# Designing a minibinder against a DUF6318 domain

The binder covers a surface where a helix of the target lies beside a pair of strands, with aromatic side chains set among charged ones. The target is a DUF6318 domain-containing protein from Rothia dentocariosa. The 64-residue binder lays its second helix across this patch and pairs its second strand with the exposed edge of a target strand.

Target sequence: MYGPAQNVPKPKTEEGYTNASLEGMTKSVKAWTEWRNYGLQTGDFKEAYKFISKNFTDEQKTYDFDTRLYKKGGWIVGGDVHGYEFHGEPINHGGGKYKWKFFMAWPHLIYIEADGEHYKEVVNKDYENNWYMMTLHHDGNRWLIDSVEFLDMKGEKNEE

Starting binder: MASLDFDVVLRTKKEVLEAMAYVRKHGGDDENAQNLFEALLSALPYLSDDDNGKEVRFRYKIEV

Folding the sequences together gives this model.
């Protein structure tokens, strides 16, 4: 009955996103989330790929899996990241690398095979425990995300 | 003829890794088994070593 989304609008990346500044970093992460959502809805992750480094292998494998799913005639429903915020200030770890705690809200998503019958559903039941540590760096031309790692904040104080 | 019916909920990386091992051992060359293995692998970034309030639910039938 359902199929992939149609006529999905492309996000617009803000001017200045490549600047080696806090503003450029913030704009790049925003653009990444928007292009990642576009990829989930369309199977086209080419722009999202540009925001992640070669070191972010789990994310690259996710894009590869999602791309193959769409290529085989499957699709993805829901799962848009639709709420994020950074906590505190980014921490400079030297060598151009920064760490920044951020919150990222998403309800759930469904990966559907071409037959519409075989599927995977990822359910996020605890939105309050959706904190992540983002590691990123500026390579001289643009910001690249190196990792996004889940932080288990249940019953714990904010720590680094 | 036998089949494996994966209509289950997984909540930790360990559970996903165990399911991956099971599918690899028993699924053979079945196309749905290959798809399920890749789907299980792609689920790891969502889960942690402990239950983090997220879960992955699968619906697959595999001929063995």
């Amino acid at each position: 009955m359902y199929g992939p989304a149609q006529n999905v609008p492309k996000p617009k990346t803000e001017e200045g996103y490549t600047n080696a500044s806090l503003e450029g970093m913030t704009k790049s992460v925003k653009a990444w989330t928007e292009w990642r959502n576009y990829g989930l809805q369309t199977g086209d992750f080419k722009e999202a790929y540009k925001f992640i480094s070669k070191n972010f292998t789990d994310e690259q494998k996710t894009y590869d899996f999602d791309t193959r799913l769409y290529k085989k005639g499957g699709w993805i429903v829901g799962g848009d990241v639709h709420g994020y915020e950074f906590h505190g200030e980014p921490i400079n770890h030297g060598g151009g690398k920064y760490k920044w705690k951020f919150f990222m809200a998403w309800p759930h998503l469904i990966y559907i095979e071409a037959d519409g019958e075989h599927y995977k559903e990822v359910v996020n039941k605890d939105y309050e425990n959706n904190w992540y540590m983002m590691t990123l760096h500026h390579d001289g031309n643009r910001w690249l995300i190196d990792s996004v790692e889940f932080l288990d904040m249940k019953g714990e104080k904010n720590e680094e | 003829m036998a089949s494996l019916d994966f209509d289950v909920v997984l909540r930790t990386k360990k559970e996903v890794l165990e399911a991956m091992a099971y599918v690899r051992k028993h699924g053979g060359d079945d196309e749905n088994a290959q798809n399920l293995f890749e789907a299980l692998l792609s689920a790891l970034p969502y889960l942690s070593d402990d239950d983090n309030g997220k879960e992955v639910r699968f619906r697959y039938k595999i001929e063995v």

All structures and outcomes here are computed, and none has been measured. Each round mutates the best design so far, called the parent.

## The strand pairing and its neighbors

How does a variant with tyrosine 46 to arginine, arginine 59 to tyrosine and tyrosine 60 to leucine bind? Far more weakly than the parent, the prediction says, and with no reliable pose. The parent's Tyr46 rests on target Trp106 and Val122, Arg59 on target Tyr119, and Tyr60 hydrogen-bonds to target Glu113. Putting a charge against nonpolar side chains is one plausible cost.

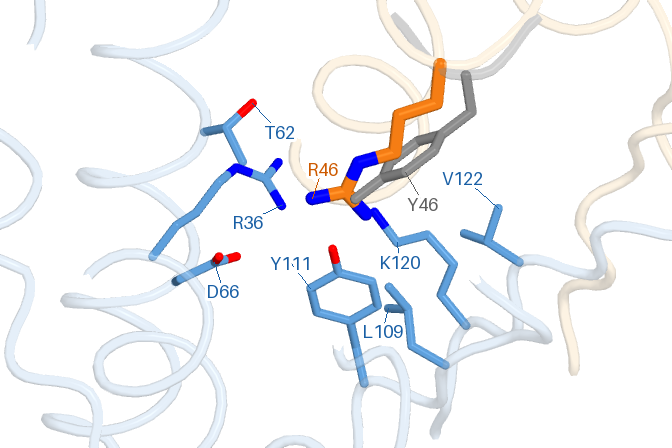
Tyrosine 46 to arginine, overlaid on the parent's pose, with the old side chain gray, the new one orange and target residues including Leu109, Tyr111 and Val122 blue. Dashes in these pictures mark polar contacts in a single prediction; the text counts only contacts that most of the models share.

Do aspartate 51 to phenylalanine, valine 56 to isoleucine and arginine 57 to asparagine damage the interface? Yes, predicted binding suffers badly, and the placement becomes uncertain. The parent's Asp51 has no lasting contact, but Val56 touches target Lys120 and Val122, and Arg57 pairs with target Glu121. Asparagine, shorter and less suited to strands, may weaken that pairing.

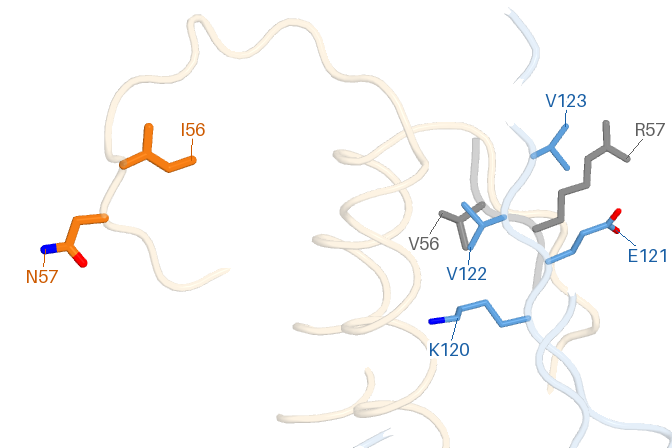
Arginine 57 to asparagine and valine 56 to isoleucine, overlaid on the parent's pose beside target Lys120 to Val123.

Where do arginine 57 to methionine and phenylalanine 58 to alanine leave the affinity? It is predicted to fall far short of the parent's, with no dependable pose. Methionine removes a positive charge beside target Glu121, and alanine removes the ring lying against target Lys120. Either could matter.

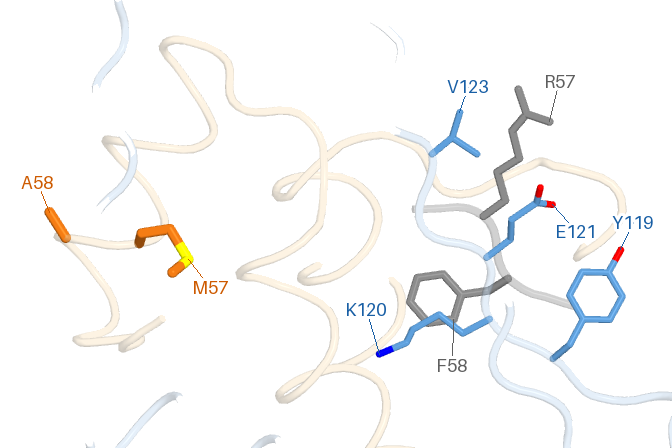
Arginine 57 to methionine and phenylalanine 58 to alanine, overlaid on the parent's pose near target Tyr119, Lys120 and Glu121.

What happens to binding with lysine 54 to tyrosine and lysine 61 to tyrosine? It is modelled as much weaker, and no clear pose emerges. The parent's Lys54 lies against target Trp106 and Asn124 and hydrogen-bonds to target Asn130, while its Lys61 only grazes target His118. A rigid ring may fit poorly at 54.

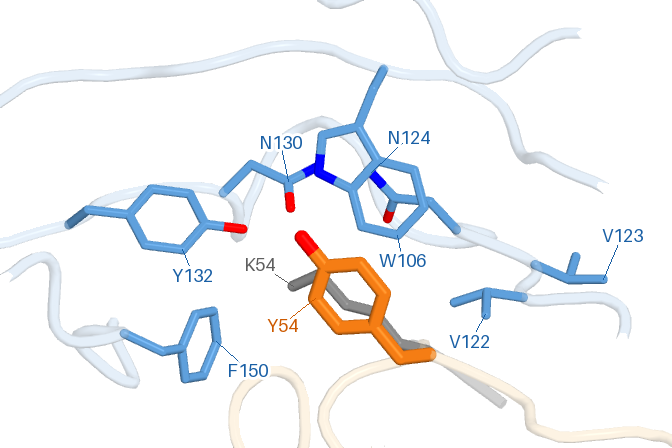
Lysine 54 to tyrosine, overlaid on the parent's pose among target Trp106, Asn124 and Asn130.

## The helix face and the strand beside it

Is the interface harmed by serine 42 to histidine, glutamate 55 to aspartate and arginine 59 to lysine? Yes, binding is expected to suffer greatly, and the binder finds no settled position. In the parent, Ser42 hydrogen-bonds to target Lys120, Glu55 forms a salt bridge with target Lys125, and Arg59 lies along target Tyr119. This round alone cannot separate the mutations.

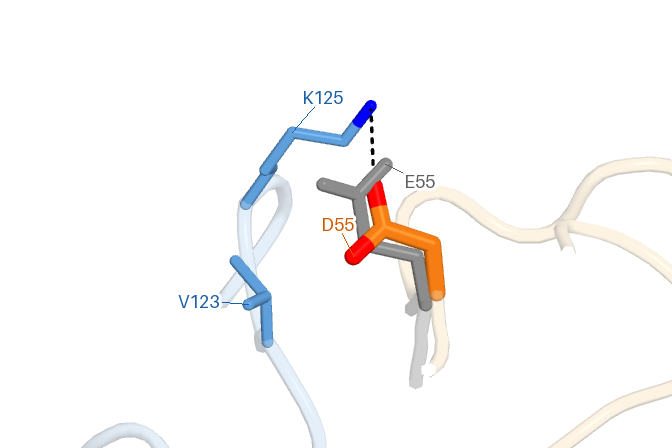
Glutamate 55 to aspartate, beside target Val123 and Lys125.

How does the design fare with glutamate 38 to tyrosine, asparagine 52 to tryptophan and glycine 53 to glutamine? It is predicted to fall far below the parent, without a trustworthy pose. Tyrosine cannot keep Glu38's salt bridge to target Arg68. The other mutations add bulk to a binder loop where Asn52 touches target Phe150 and Gly53 makes backbone hydrogen bonds to target Lys125 and Asp126.

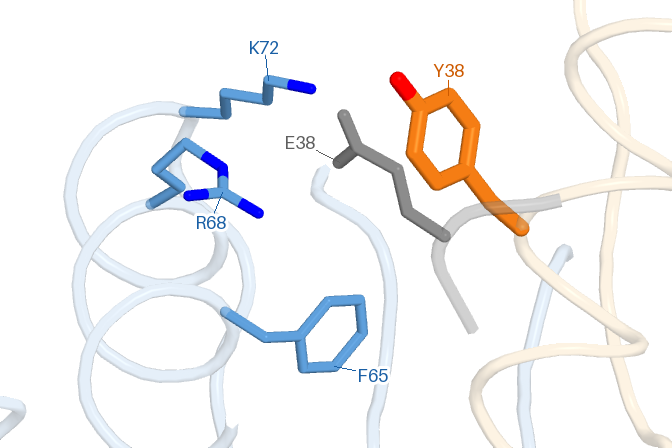
Glutamate 38 to tyrosine, overlaid on the parent's pose near target Phe65, Arg68 and Lys72.

How tightly does a variant with asparagine 32 to valine, serine 42 to histidine and lysine 54 to isoleucine bind? More tightly than the parent in the prediction, so it becomes the new parent. His42 keeps serine's contacts with target Phe65 and Lys120, adds packing against target Thr62 and Tyr111, and hydrogen-bonds to target Asp66. Val32 stays against target His118, and Ile54 against target Trp106 and Asn124, though each gives up a hydrogen bond. A better-filled interface may outweigh these losses and a few nearby, but no single mutation can claim the gain.

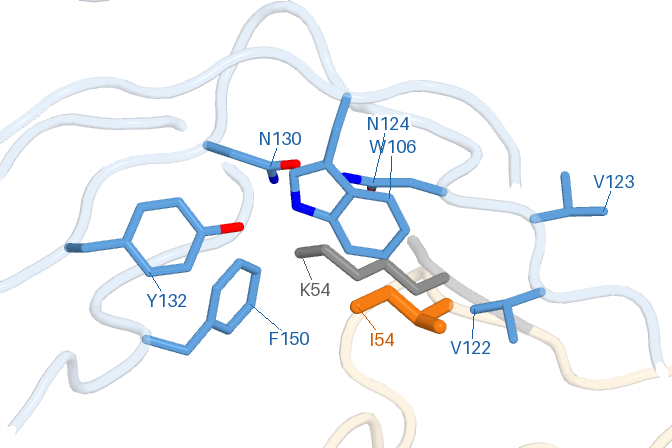
Lysine 54 to isoleucine, among target Trp106, Val122 and Asn124.

Do alanine 39 to serine and arginine 59 to lysine hurt the interface? No, predicted binding benefits, and both are carried forward. Ser39 keeps alanine's backbone hydrogen bond to target Lys120 and adds one through its hydroxyl, a possible source of the gain. Lys59 meets target Tyr119 as arginine does. With His42 and Lys59 both accepted, suspicion for the earlier loss involving them shifts to Asp55.

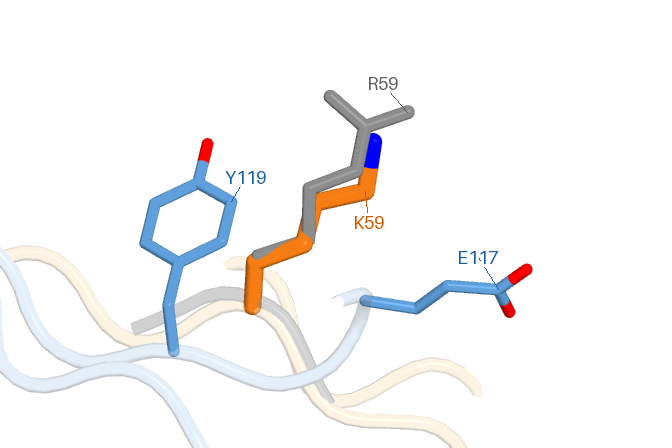
Arginine 59 to lysine, near target Glu117 and Tyr119.

## Around target Trp106 and Tyr111

How does affinity compare after proline 45 to leucine and tyrosine 46 to phenylalanine? The variant is predicted to outperform the parent and takes its place. Leu45 keeps proline's contact with target Asp58 and also reaches target Lys61. Phe46 stays against target Trp106, Leu109 and Val122, trading a hydrogen bond to target Tyr111 for packing against it. Extra nonpolar contact plausibly helps, as may removing proline from a helix.

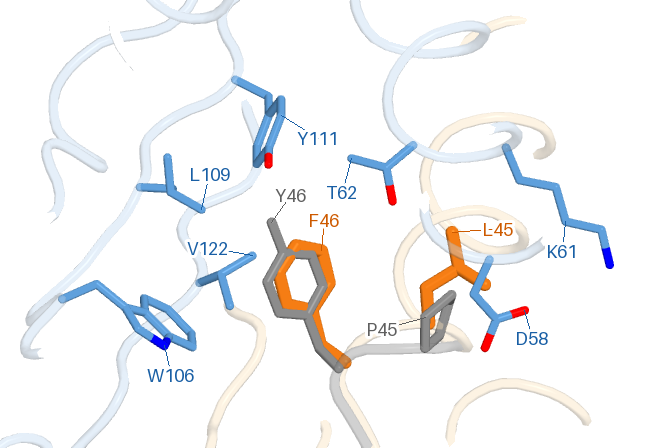
Tyrosine 46 to phenylalanine and proline 45 to leucine, with target Asp58, Lys61, Trp106 and Tyr111.

What do histidine 42 to proline and glutamate 55 to asparagine do to binding? They weaken it sharply in the model. Pro42 still touches target Phe65 but loses target Tyr111 and Lys120, and it may distort the helix. Asn55 keeps the backbone pairing with target Val123 but loses the salt bridge and packing with target Lys125.

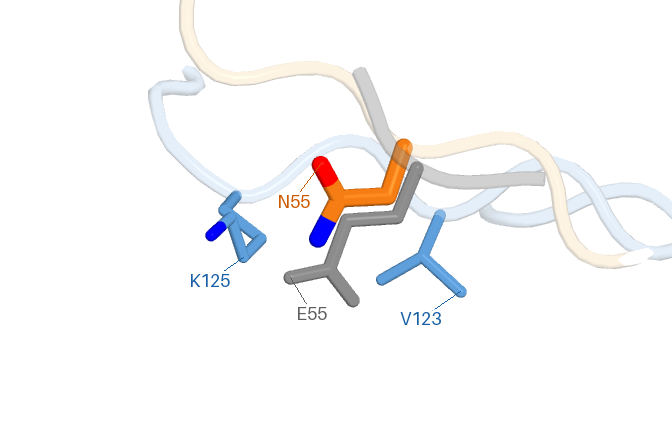
Glutamate 55 to asparagine, beside target Val123 and Lys125.

Does the interface suffer from alanine 43 to lysine, phenylalanine 46 to proline and isoleucine 54 to valine? Yes, heavily by prediction, and no convincing pose remains. Proline removes the ring from the target's nonpolar cluster, and valine trims the side chain against target Trp106. Lys43 also puts a positive charge where alanine just brushes target Lys120.

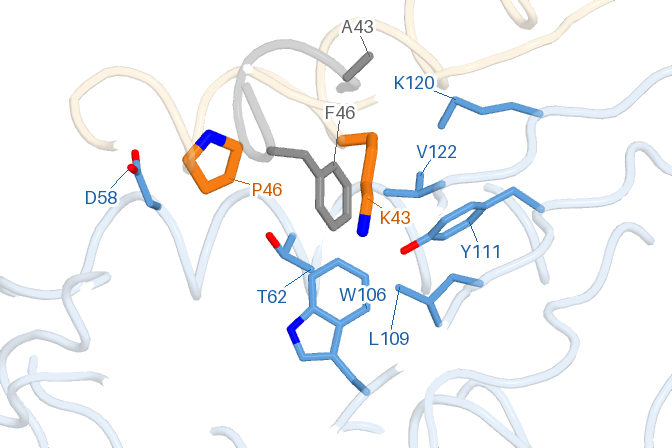
Phenylalanine 46 to proline and alanine 43 to lysine, overlaid on the parent's pose near target Trp106, Tyr111 and Lys120.

## The strand's far end and the helix alongside

How does a variant with leucine 45 to phenylalanine and phenylalanine 58 to alanine measure up? Its computed affinity falls well short of the parent's. The binder's Phe45 keeps leucine's contacts with target Asp58 and Lys61. Its Ala58, however, hardly reaches target Lys120, and its Val56 loses target Val122, suggesting that the ring at 58 supports the strand's fit.

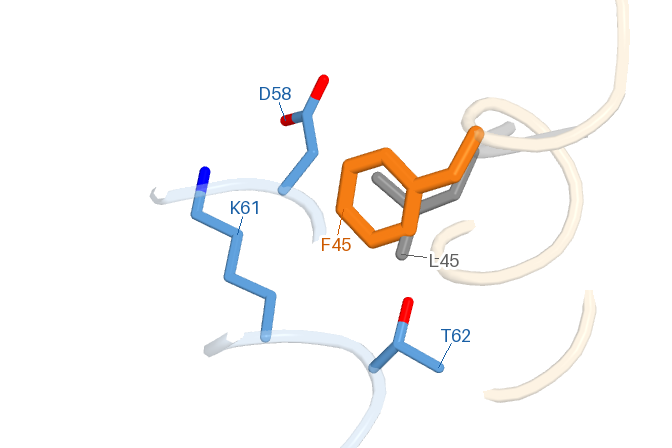
Leucine 45 to phenylalanine, beside target Asp58, Lys61 and Thr62.

How well does the binder hold on with arginine 57 to tyrosine and tyrosine 60 to leucine? Far more weakly, according to the prediction, which cannot place it with confidence. Tyrosine removes the charge beside target Glu121. Leucine can neither hydrogen-bond to target Glu113 nor offer Tyr60's flat ring to target His118 and Tyr119.

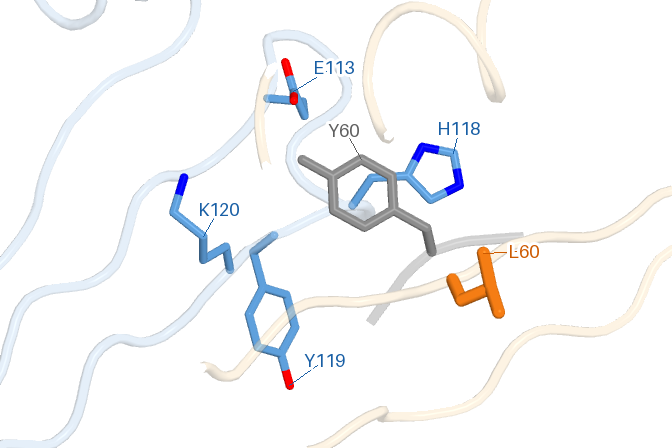
Tyrosine 60 to leucine, overlaid on the parent's pose near target Glu113, His118 and Tyr119.

Do asparagine 35 to aspartate and glutamate 38 to aspartate disrupt the interface? No, predicted binding holds about level, and the parent stays. Asp35 turns a hydrogen bond with target Lys72 into a salt bridge but sits near the like charge of target Glu113. Asp38 keeps the bridge to target Arg68, loses the one to target Lys72 and touches target Phe65. These changes may cancel.

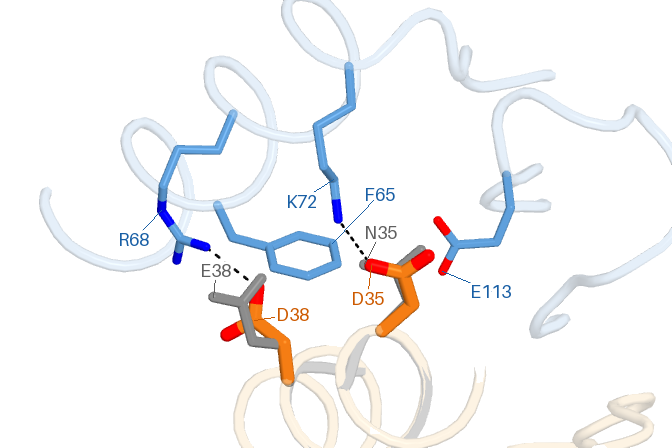
Asparagine 35 to aspartate and glutamate 38 to aspartate, with target Phe65, Arg68, Lys72 and Glu113.

Where does affinity stand with phenylalanine 58 to tryptophan and lysine 59 to glycine? Far below the parent's, as modelled. Trp58 still lies against target Lys120, but Gly59 keeps only the backbone pairing with target Tyr119. The strand's end gains contacts with target Glu117 while the helix loses others with target His118, Glu113 and Arg68, suggesting that the binder shifts.

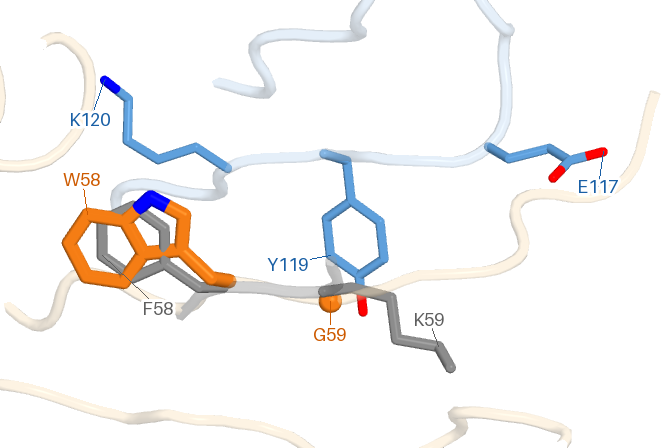
Lysine 59 to glycine and phenylalanine 58 to tryptophan, with target Glu117, Tyr119 and Lys120.

How does a variant with phenylalanine 46 to tyrosine and tyrosine 60 to lysine bind? It is expected to bind much more weakly, and its pose is unresolved. Tyr46 already sits against target Trp106 in the starting design, so the likelier cause is losing Tyr60's ring and hydroxyl beside target Glu113, His118 and Tyr119.

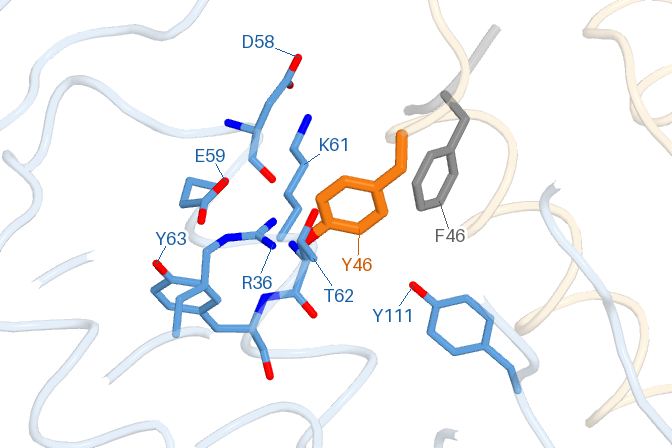
Phenylalanine 46 to tyrosine, overlaid on the parent's pose near target Asp58, Thr62 and Tyr111.

Is any damage done by glutamate 38 to aspartate and lysine 61 to arginine? No, binding likely holds in the model, and the parent is kept. Asp38 again retains target Arg68 and exchanges target Lys72 for Phe65. The binder's residue 61 bonds to target His118 through the backbone, which may explain why the swap matters little.

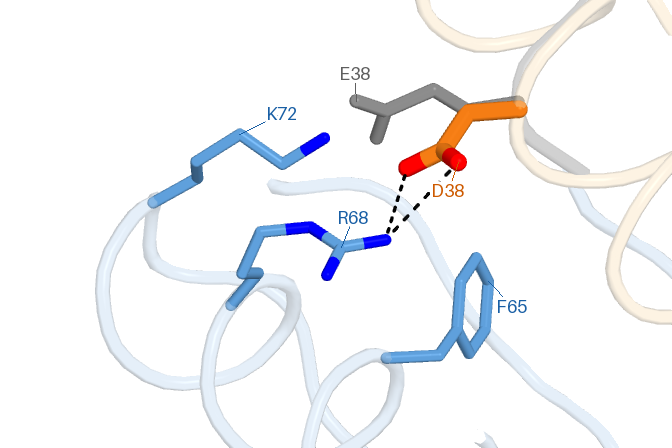
Glutamate 38 to aspartate, near target Phe65, Arg68 and Lys72.

How do glycine 53 to aspartate and tyrosine 60 to methionine affect affinity? The variant is predicted to fall far short of the parent, with no firm pose. Aspartate may strain the loop where Gly53 bonds to the backbone of target Lys125, and methionine cannot reproduce Tyr60's hydrogen bond to target Glu113.

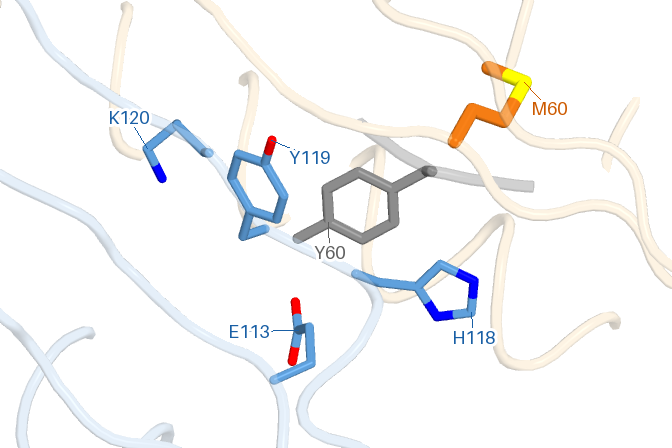
Tyrosine 60 to methionine, overlaid on the parent's pose near target Glu113, His118 and Tyr119.

## What this surface asks of a binder

The best design carries Val32, Ser39, His42, Leu45, Phe46, Ile54 and Lys59. It has a confidently modelled interface and is predicted to bind far better than the starting binder.

Final binder: MASLDFDVVLRTKKEVLEAMAYVRKHGGDDEVAQNLFESLLHALLFLSDDDNGIEVRFKYKIEV

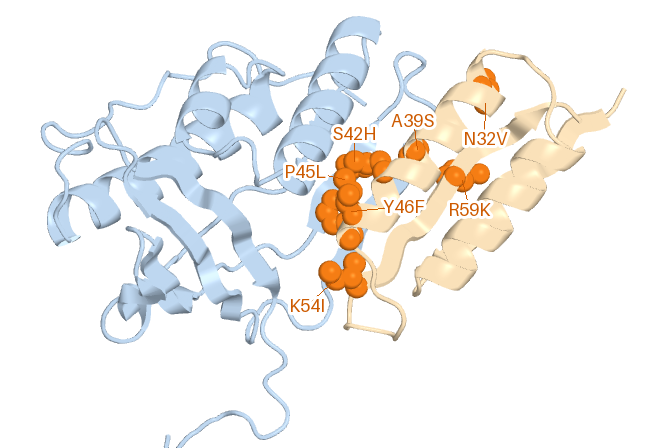
The final complex, with the target pale blue, the binder pale orange and side chains that differ from the start as orange spheres.

The predictions favor a strand paired along target Tyr119 to Lys125, with its side chains largely preserved. That means glutamate at binder position 55 for target Lys125, arginine at 57 beside target Glu121, phenylalanine at 58 against target Lys120, and lysine or arginine at 59 along target Tyr119. Position 60 appears to need tyrosine, since every variant replacing it loses its pose.

Around target Trp106, the models favor nonpolar side chains, with phenylalanine at binder position 46 and isoleucine at 54. Leucine at 45 and valine at 32 cover the margins, while serine at 39 and histidine at 42 supply hydrogen bonds to target Lys120. Either acidic residue serves at 38, facing target Arg68.

The predictions argue against proline at 42 or 46, a charge at 46, shorter side chains at 55, 58 or 59, and replacing Gly53. Because every round combines mutations, these preferences are inferred from groups of changes, and none is tested alone.